# Mutating a minibinder against an SMP-LTD domain protein

The target was an SMP-LTD domain-containing protein from Pentapetalae, possibly a single domain of it: MNNIHVDWLNKFLEHMWPYLDKAICKTTKNIAKPIIAEQIPKYKIESVEFEALTLGSLPPTFYGMKVYVTDEKELIMEPALKWAGNPNVTVAVKAYGLKATVQVVDLQVFASP

The starting design was a 64-residue minibinder: GPEEAMRRILRAVARSIRKEVVEAFAENFGDYEVLEVDEDDDEVVVRVKVRDGPVVVLRLRSSQ

Predicted starting complex, target first:
């Protein structure tokens, strides 16, 4: 039971992170398009484009794990996960012949038992 | 408004990070099989069957 080490998990996650970053960004773009489209009729926006969309080089880190067994013989594992990464999300908005760039700051993700 | 739309997008990113991390974690256990993946804005739960062992529930919850 105690053979799972958070350091090993963090090394694995660091190795996989470039691939997870790409997958997450693809999903994010698909979700964001309809949300952005909802705004276009309200603000006379000509176009919305992602100039940069990456989650950055800093992967999430596991910093703890709660492990217990239920009466029904299920093993419950509840990792504590923190991500305070260095994302680069830059959205270019064109309206009225002008271009403005919006950048996301302070994106954090937490999970705990 | 535009501020609310941005918050919705950022929440979706956080949910996707949790989902992808938990799925990568589950897929790299040794001899096991993914039985079920459940996810929403607050948590991801992956249920796996470890060969000759218990059902393992991997739960990644959003915290306050």

The site had two parts. The binder's helix lay along a largely hydrophobic surface formed by target helix residues such as Leu20, Ile24, Ile31 and Ile35, and strand residues such as Phe62, Leu81 and Trp83. The binder's third strand paired with a target strand through backbone hydrogen bonds to Leu75 and Met77, flanked by salt bridges to the target's Glu74 and Glu78.

All structures and outcomes here were computed, and none was tested experimentally. Each variant was made from and compared with the baseline, the best design up to that point.

## Leu60Trp

Leu60, on the binder's third strand, nestled against the target's Pro79, Leu81 and Ala111. The tryptophan variant was a poorer predicted binder. It could not be placed reliably on the target, perhaps because an indole ring was too large for the space leucine had filled.

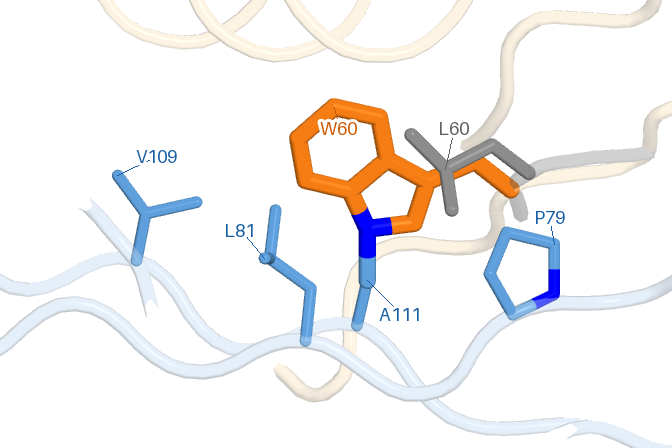
Leu60Trp near target Pro79, Leu81, Val109 and Ala111, with the old side chain gray, the new one orange and target residues blue. The close-ups each come from a single predicted structure, whose polar contacts are dashed; a bond that most other predictions lack is treated as absent in the text.

## Arg8Met, Val57Trp and Arg59Asn

The binder's helical Arg8 touched the target's Ile35 and formed a salt bridge with Glu38. On the third strand, Val57 met the target's Glu74 and Ile76, while Arg59 paired with its Glu78. Predicted affinity was lower, and the binding mode became uncertain. Removing two salt bridges and adding a bulky ring were both plausible causes.

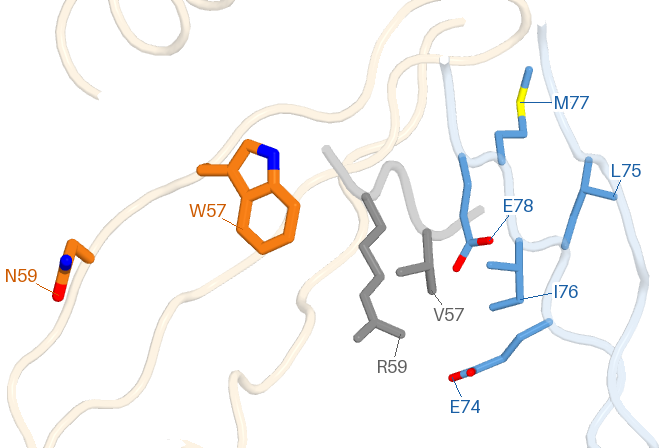
Val57Trp and Arg59Asn overlaid on the baseline pose, beside target Glu74 through Glu78.

## Glu20Pro, Val21Met and Leu58Pro

In the binder's helix, Glu20 touched the target's Ile24, and Val21 its Leu13, Phe62 and Leu81. Strand residue Leu58 rested against the target's Met77. This variant ranked worse and gave no dependable complex. Proline lacks an amide hydrogen and restricts the backbone, so it may have disturbed both helix and strand, obscuring any effect of the methionine.

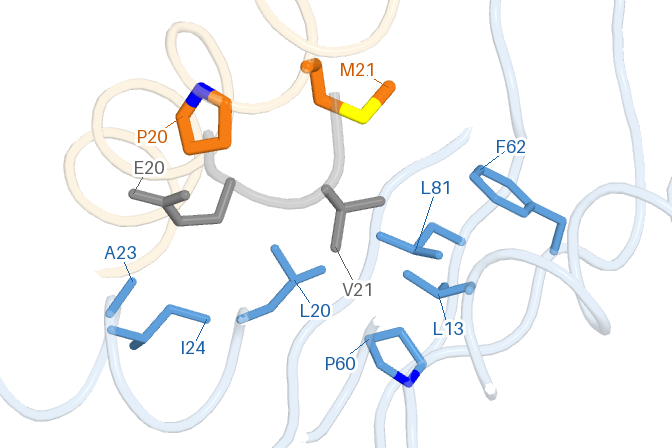
Glu20Pro and Val21Met overlaid on the baseline pose, near target Leu13, Ile24, Phe62 and Leu81.

## Glu4Ser, Val22Leu and Asn28Leu

All three positions lay in the binder's helix, and none had a stable contact with the target. The combination was a far better predicted binder and became the baseline. Leu28 now lay against the target's Phe12, Leu22 grazed its Pro79, and Ser4 still made no lasting contact. Extending the hydrophobic face toward an aromatic ring was an appealing explanation, although no mutation was tested alone.

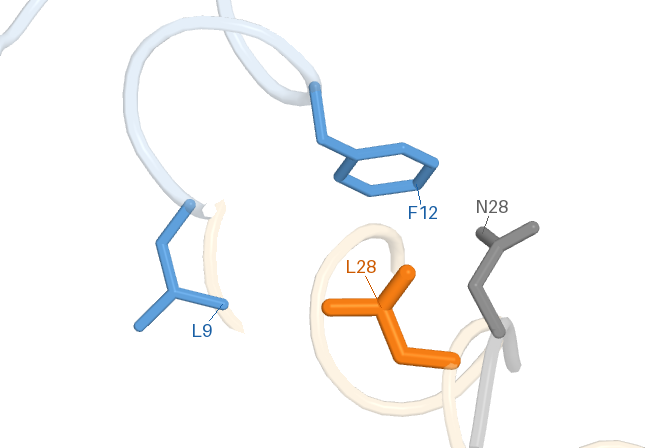
Asn28Leu beside target Leu9 and Phe12.

## Ala5Val and Val56Pro

Ala5, early in the binder's helix, touched the target's Gln39, and Val56 on the pairing strand met the target's Leu75 and Met77. Predicted affinity fell sharply, with no trustworthy placement of the binder. Proline probably distorted the strand, though valine is also less suited to a helix than alanine.

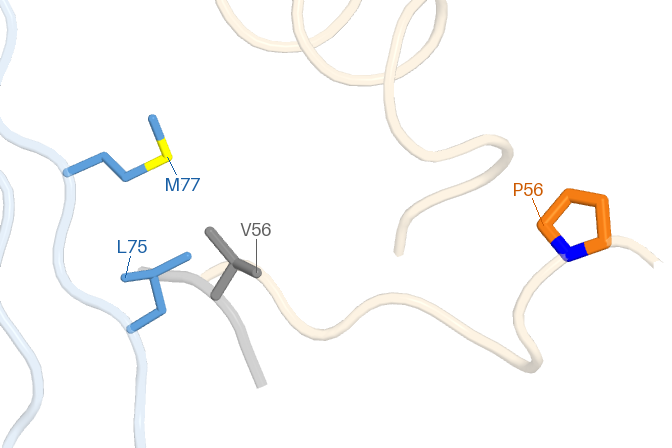
Val56Pro overlaid on the baseline pose, next to target Leu75 and Met77.

## Ile17Trp and Val57Phe

Ile17, midway along the binder's helix, fitted among the target's Ile24, Leu55 and Trp83. Strand residue Val57 contacted the target's Glu74 and Ile76. The double mutant ranked far worse, and its position on the target was unresolved. Both new residues were hydrophobic, so excess size or unsuitable shape seemed a likelier problem than polarity.

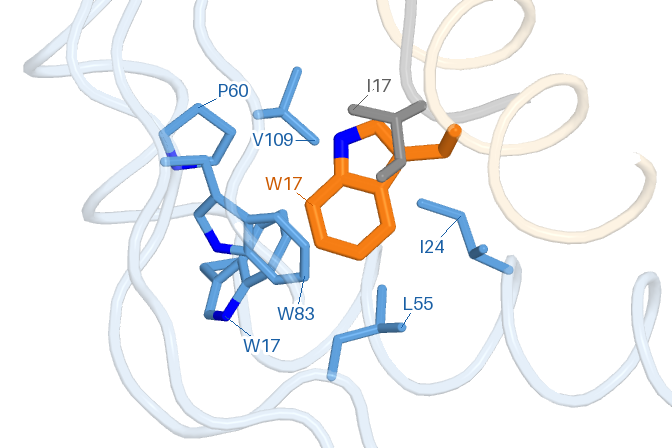
The binder's Ile17Trp among target Trp17, Ile24, Leu55, Pro60, Trp83 and Val109.

## Arg8Tyr and Ala12Gly

Binder Arg8 leaned on the target's Ile35 while pairing with Glu38, and Ala12, a helical turn away, touched the target's Ile31. These mutations were expected to reduce affinity greatly. Tyr8 kept the Ile35 contact but lost the salt bridge, and Gly12 only brushed Ile31. Binder Leu10 and Phe25 also lost contact with target Leu107 and Pro79, respectively. The missing charge and a more flexible helix may both have contributed.

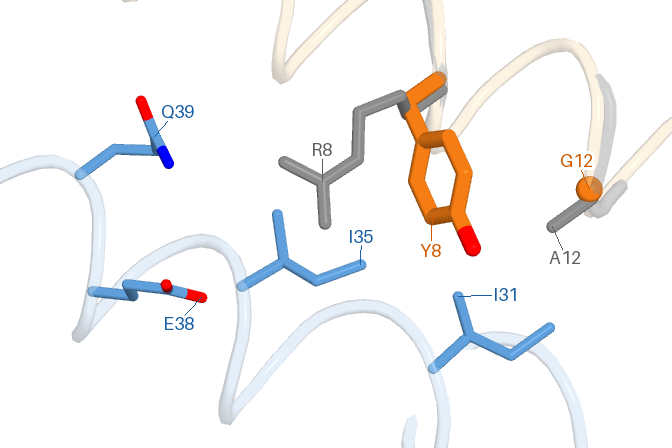
Arg8Tyr and Ala12Gly facing target Ile31, Ile35, Glu38 and Gln39.

## Arg59Lys

Arg59 on the binder's third strand made a backbone hydrogen bond to the target's Met77 and a salt bridge to its Glu78. With lysine, predicted affinity was lower. Lys59 kept the backbone bond and lay along the target's Ile76 and Glu78, but the salt bridge disappeared. Binder Leu22 also replaced Phe25 against the target's Pro79. Positive charge alone was apparently insufficient, perhaps because arginine's longer, forked side chain reached the carboxylate more easily.

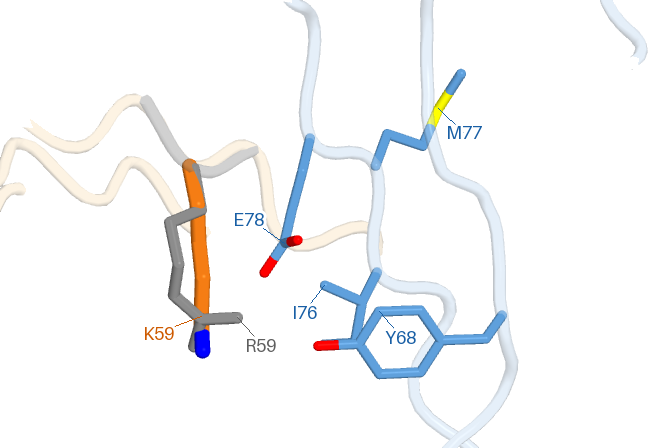
Arg59Lys near target Tyr68, Ile76, Met77 and Glu78.

## Ser16Asp

Ser16 in the binder's helix made only glancing contact with the target's Ile24 and Thr27. Aspartate gave a much poorer predicted binder. Asp16 settled against Thr27, while binder Phe25 and Val55 lost their contacts with target Pro79 and Glu74, respectively. A carboxylate may have been costly to shield from water here, and aspartate is also a weak helix former.

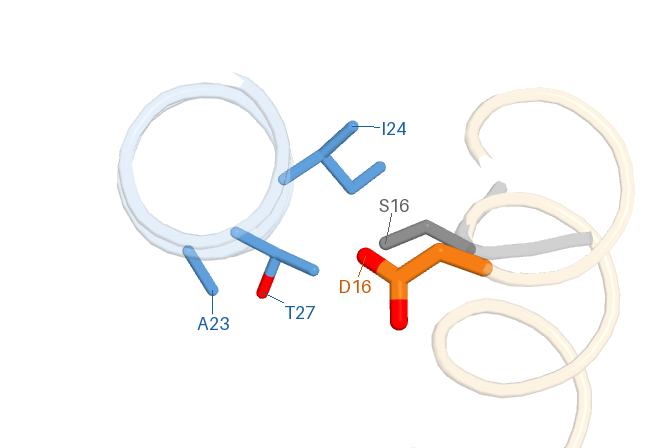
Ser16Asp beside target Ala23, Ile24 and Thr27.

## Leu10Tyr and Phe25Tyr

On the binder's helix, Leu10 touched the target's loop residue Leu107, and Phe25 sat among the target's Leu9, Met65, Met77 and Pro79. The pair ranked worse. Tyr10 kept Leu107 and added a hydrogen bond to the backbone of target Gln108, and binder Ser63 gained one to the backbone of target Ala111. Tyr25, however, lost Pro79. A hydroxyl in that nonpolar cluster may have cost more than the new bonds returned.

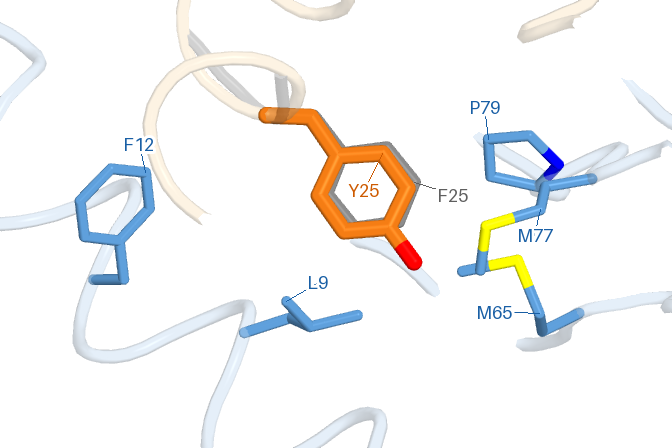
Phe25Tyr among target Leu9, Phe12, Met65, Met77 and Pro79.

## Glu20Asp and Val57Leu

The binder's helical Glu20 lay against the target's Ile24. Val57 touched the target's Glu74 and Ile76, and its backbone bonded to Leu75 and Met77. Predicted affinity was far lower, and no well-defined complex emerged. Though chemically conservative, both mutations could have weakened the fold, since aspartate favors helices less than glutamate and leucine favors strands less than valine.

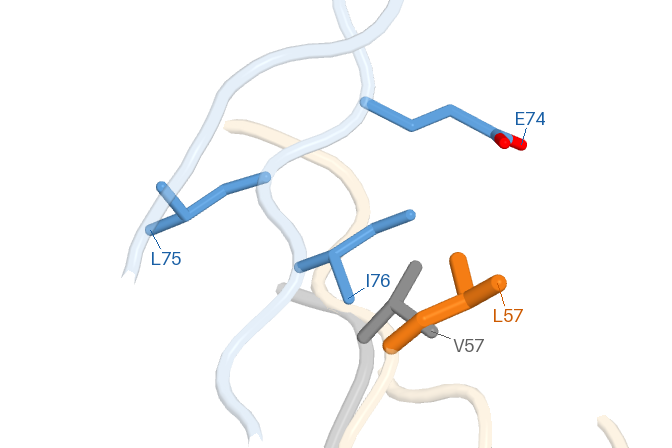
Val57Leu beside target Glu74, Leu75 and Ile76.

## Phe29Leu and Leu58Phe

Phe29 from the binder's helix and Leu58 from its third strand both contacted the target's Met77. Exchanging their side chains was expected to reduce affinity substantially. The binder's placement became unreliable, suggesting that the location of each shape around Met77 mattered even when overall composition was unchanged.

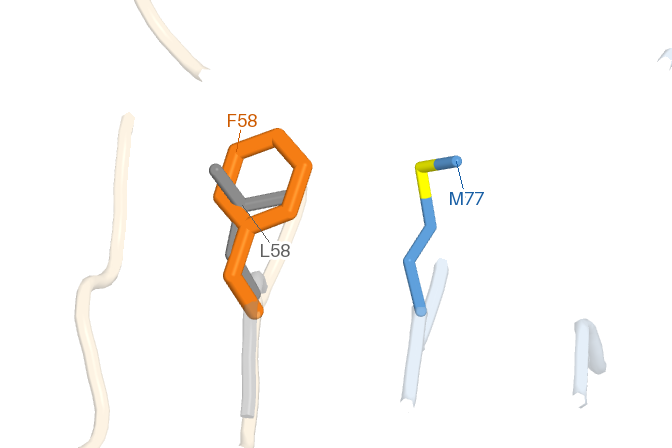
Leu58Phe next to target Met77.

## Arg8Lys, Phe25Met and Arg47Ala

Binder Arg8 in the helix and Arg47 in the second strand formed salt bridges with the target's Glu38 and Glu74, respectively. Phe25 occupied the cluster around the target's Leu9 and Met77. This variant ranked far worse and lacked a convincing binding mode. Alanine could not pair with Glu74 and lysine may have paired less well with Glu38, but methionine's share remained unknown.

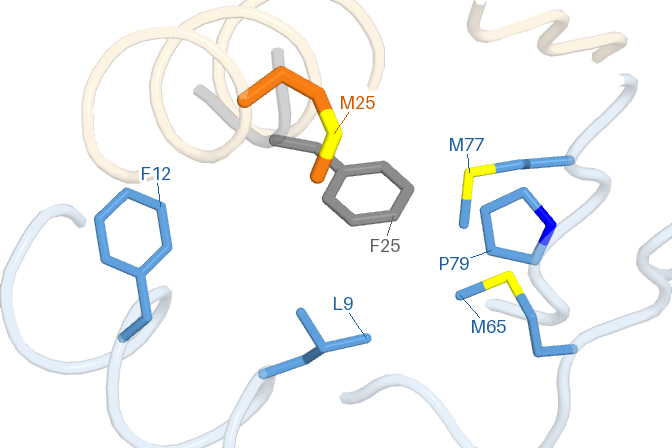
Phe25Met overlaid on the baseline pose, among target Leu9, Phe12, Met65, Met77 and Pro79.

## Phe25Leu

Here the only change was to the binder's helical Phe25, which contacted the target's Leu9, Met65, Met77 and Pro79. Leucine gave a better predicted binder, and this became the baseline. Leu25 traded those partners for the target's Phe62, while binder Leu22 settled against the target's Pro79. A compact nonpolar side chain may have let the helix seat more comfortably, though the contacts alone did not explain the gain.

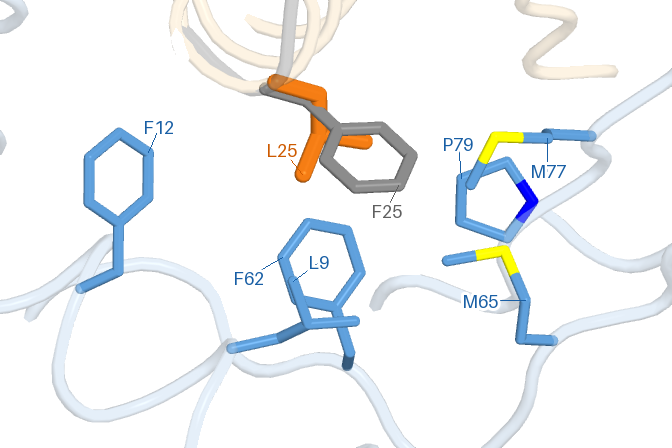
Phe25Leu near target Leu9, Phe12, Phe62, Met65, Met77 and Pro79.

## Gly1Met and Leu28Arg

Gly1, at the binder's tip, skimmed the target's Gln39, while Leu28 in the helix by now contacted the target's Trp8 and Phe12. Predicted affinity dropped steeply, leaving the binder's position in doubt. Putting a charge into that hydrophobic contact was the likelier cause, consistent with the earlier gain that included Asn28Leu.

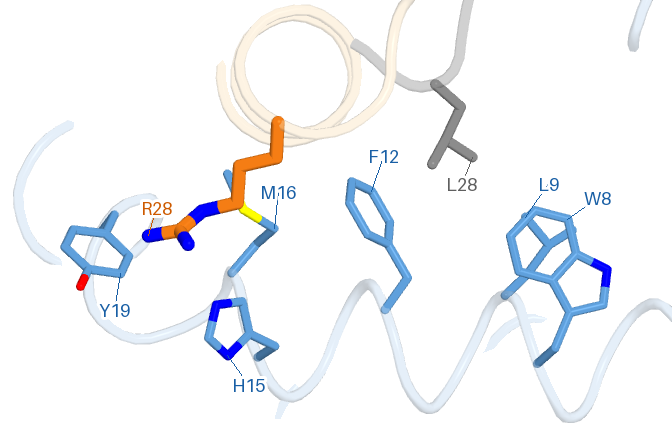
Leu28Arg overlaid on the baseline pose, near target Trp8, Phe12, His15 and Tyr19.

## Ser16Leu

In this baseline, the binder's helical Ser16 rested against the target's Ile24. The leucine variant ranked far worse and could not be positioned with confidence. Leucine ordinarily suits both a helix and a nonpolar neighbor, so the contacts offered no clear explanation.

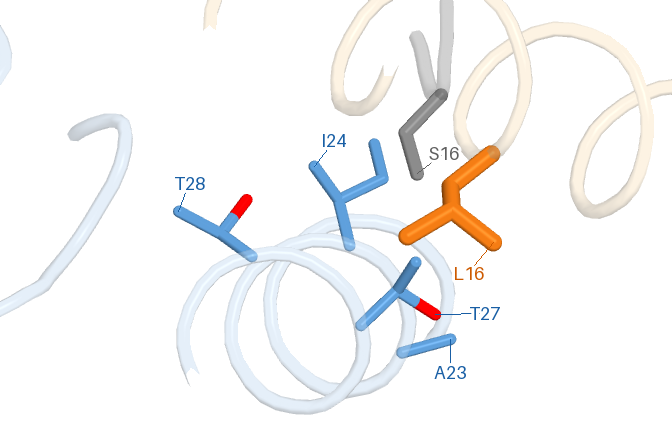
Ser16Leu overlaid on the baseline pose, beside target Ala23, Ile24, Thr27 and Thr28.

## Leu10Lys and Ser16Leu

Binder Leu10 touched the target's loop at Leu107, and Ser16, farther along the helix, touched the target's Ile24. Together these mutations were expected to enhance affinity, and both were carried forward.

Lys10 lay along the target's Val104 and Leu107 and hydrogen-bonded to the backbone of Val105, while Leu16 contacted the target's Ile24 and Thr27. Binder Ser63 gained contact with target Ala111, whereas binder Glu20 and Leu22 lost target Leu20 and Pro79, respectively. Lysine may have suited the loop by combining a hydrocarbon stem with a polar tip. Since Ser16Leu alone fared poorly, Lys10 made the difference in that background, but whether it needed Leu16 was untested.

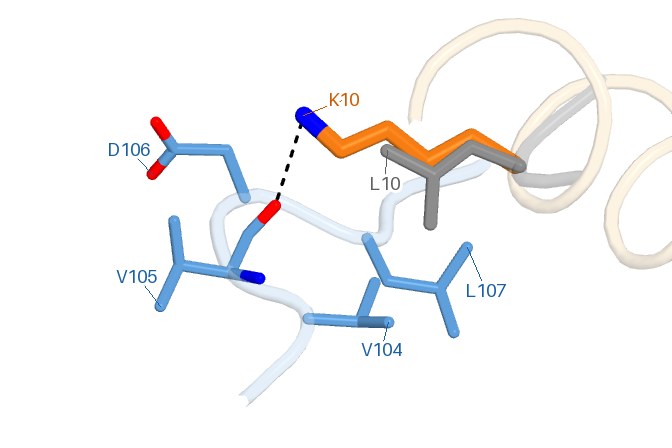
Leu10Lys beside target Val104, Val105, Asp106 and Leu107.

## Glu20Asp and Leu58Val

The binder's helical Glu20 still met the target's Ile24, and strand residue Leu58 its Met77. This variant was a far poorer predicted binder, with no reliable arrangement on the target. Shortening both side chains may have loosened the fit. Glu20Asp had now appeared in two unfavorable variants, but never alone.

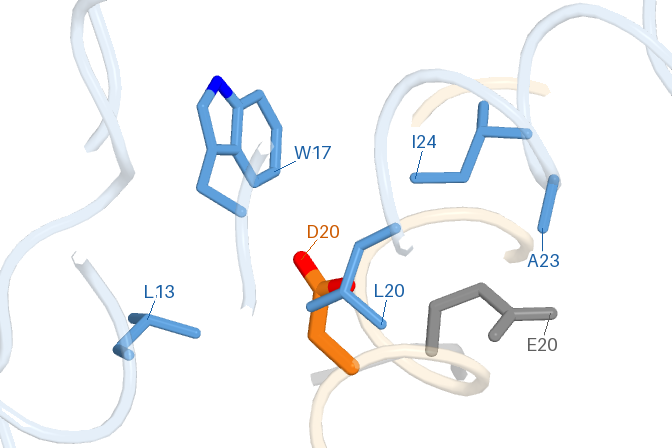
Glu20Asp overlaid on the baseline pose, near target Leu13, Trp17, Leu20, Ala23 and Ile24.

## The resulting design

The best design overall carried Glu4Ser, Leu10Lys, Ser16Leu, Val22Leu, Phe25Leu and Asn28Leu. It ranked far better than the starting design, and its interface was predicted with confidence.

Its sequence was: GPESAMRRIKRAVARLIRKEVLEALAELFGDYEVLEVDEDDDEVVVRVKVRDGPVVVLRLRSSQ

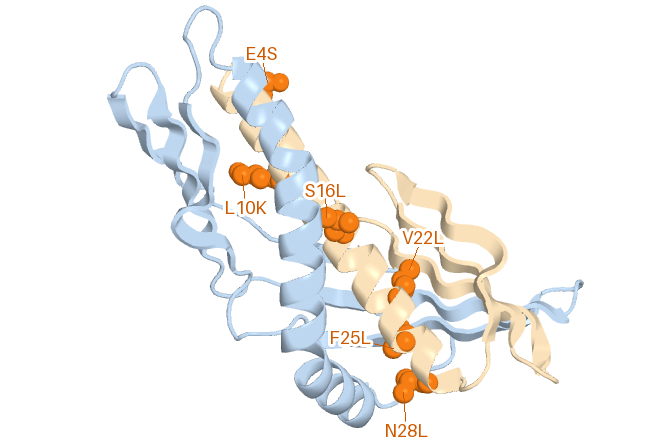
The final complex, with the target pale blue, the binder pale orange and side chains that differ from the start as orange spheres.

## What this target wants from a binder

The predictions favored a helix with an aliphatic face. Binder Ile9, Val13, Ile17 and Val21 formed its center, though Ile9 and Val13 were never varied. Leucine suited position 25, against the target's Phe62, and appeared to suit position 28, against its Trp8 and Phe12. Lysine at 10, reaching the target's loop, was favored in combination with leucine at 16.

They also favored keeping the binder's third strand intact, with Val55, Val57 and Arg59 making backbone bonds to the target and Val56, Leu58 and Leu60 supplying nonpolar contacts. Binder arginines at 8, 47, 59 and 61 paired with the target's glutamates, and at 59 even lysine ranked worse.

The clearest changes to avoid were tryptophan at binder position 60, aspartate at 16, and leucine at 16 without Lys10. Prolines in the helix or pairing strand, aromatic rings at 17 or 57, shorter side chains at 20 or 58, and a charge at 28 also accompanied lower predicted affinity, although each was tested only alongside other mutations.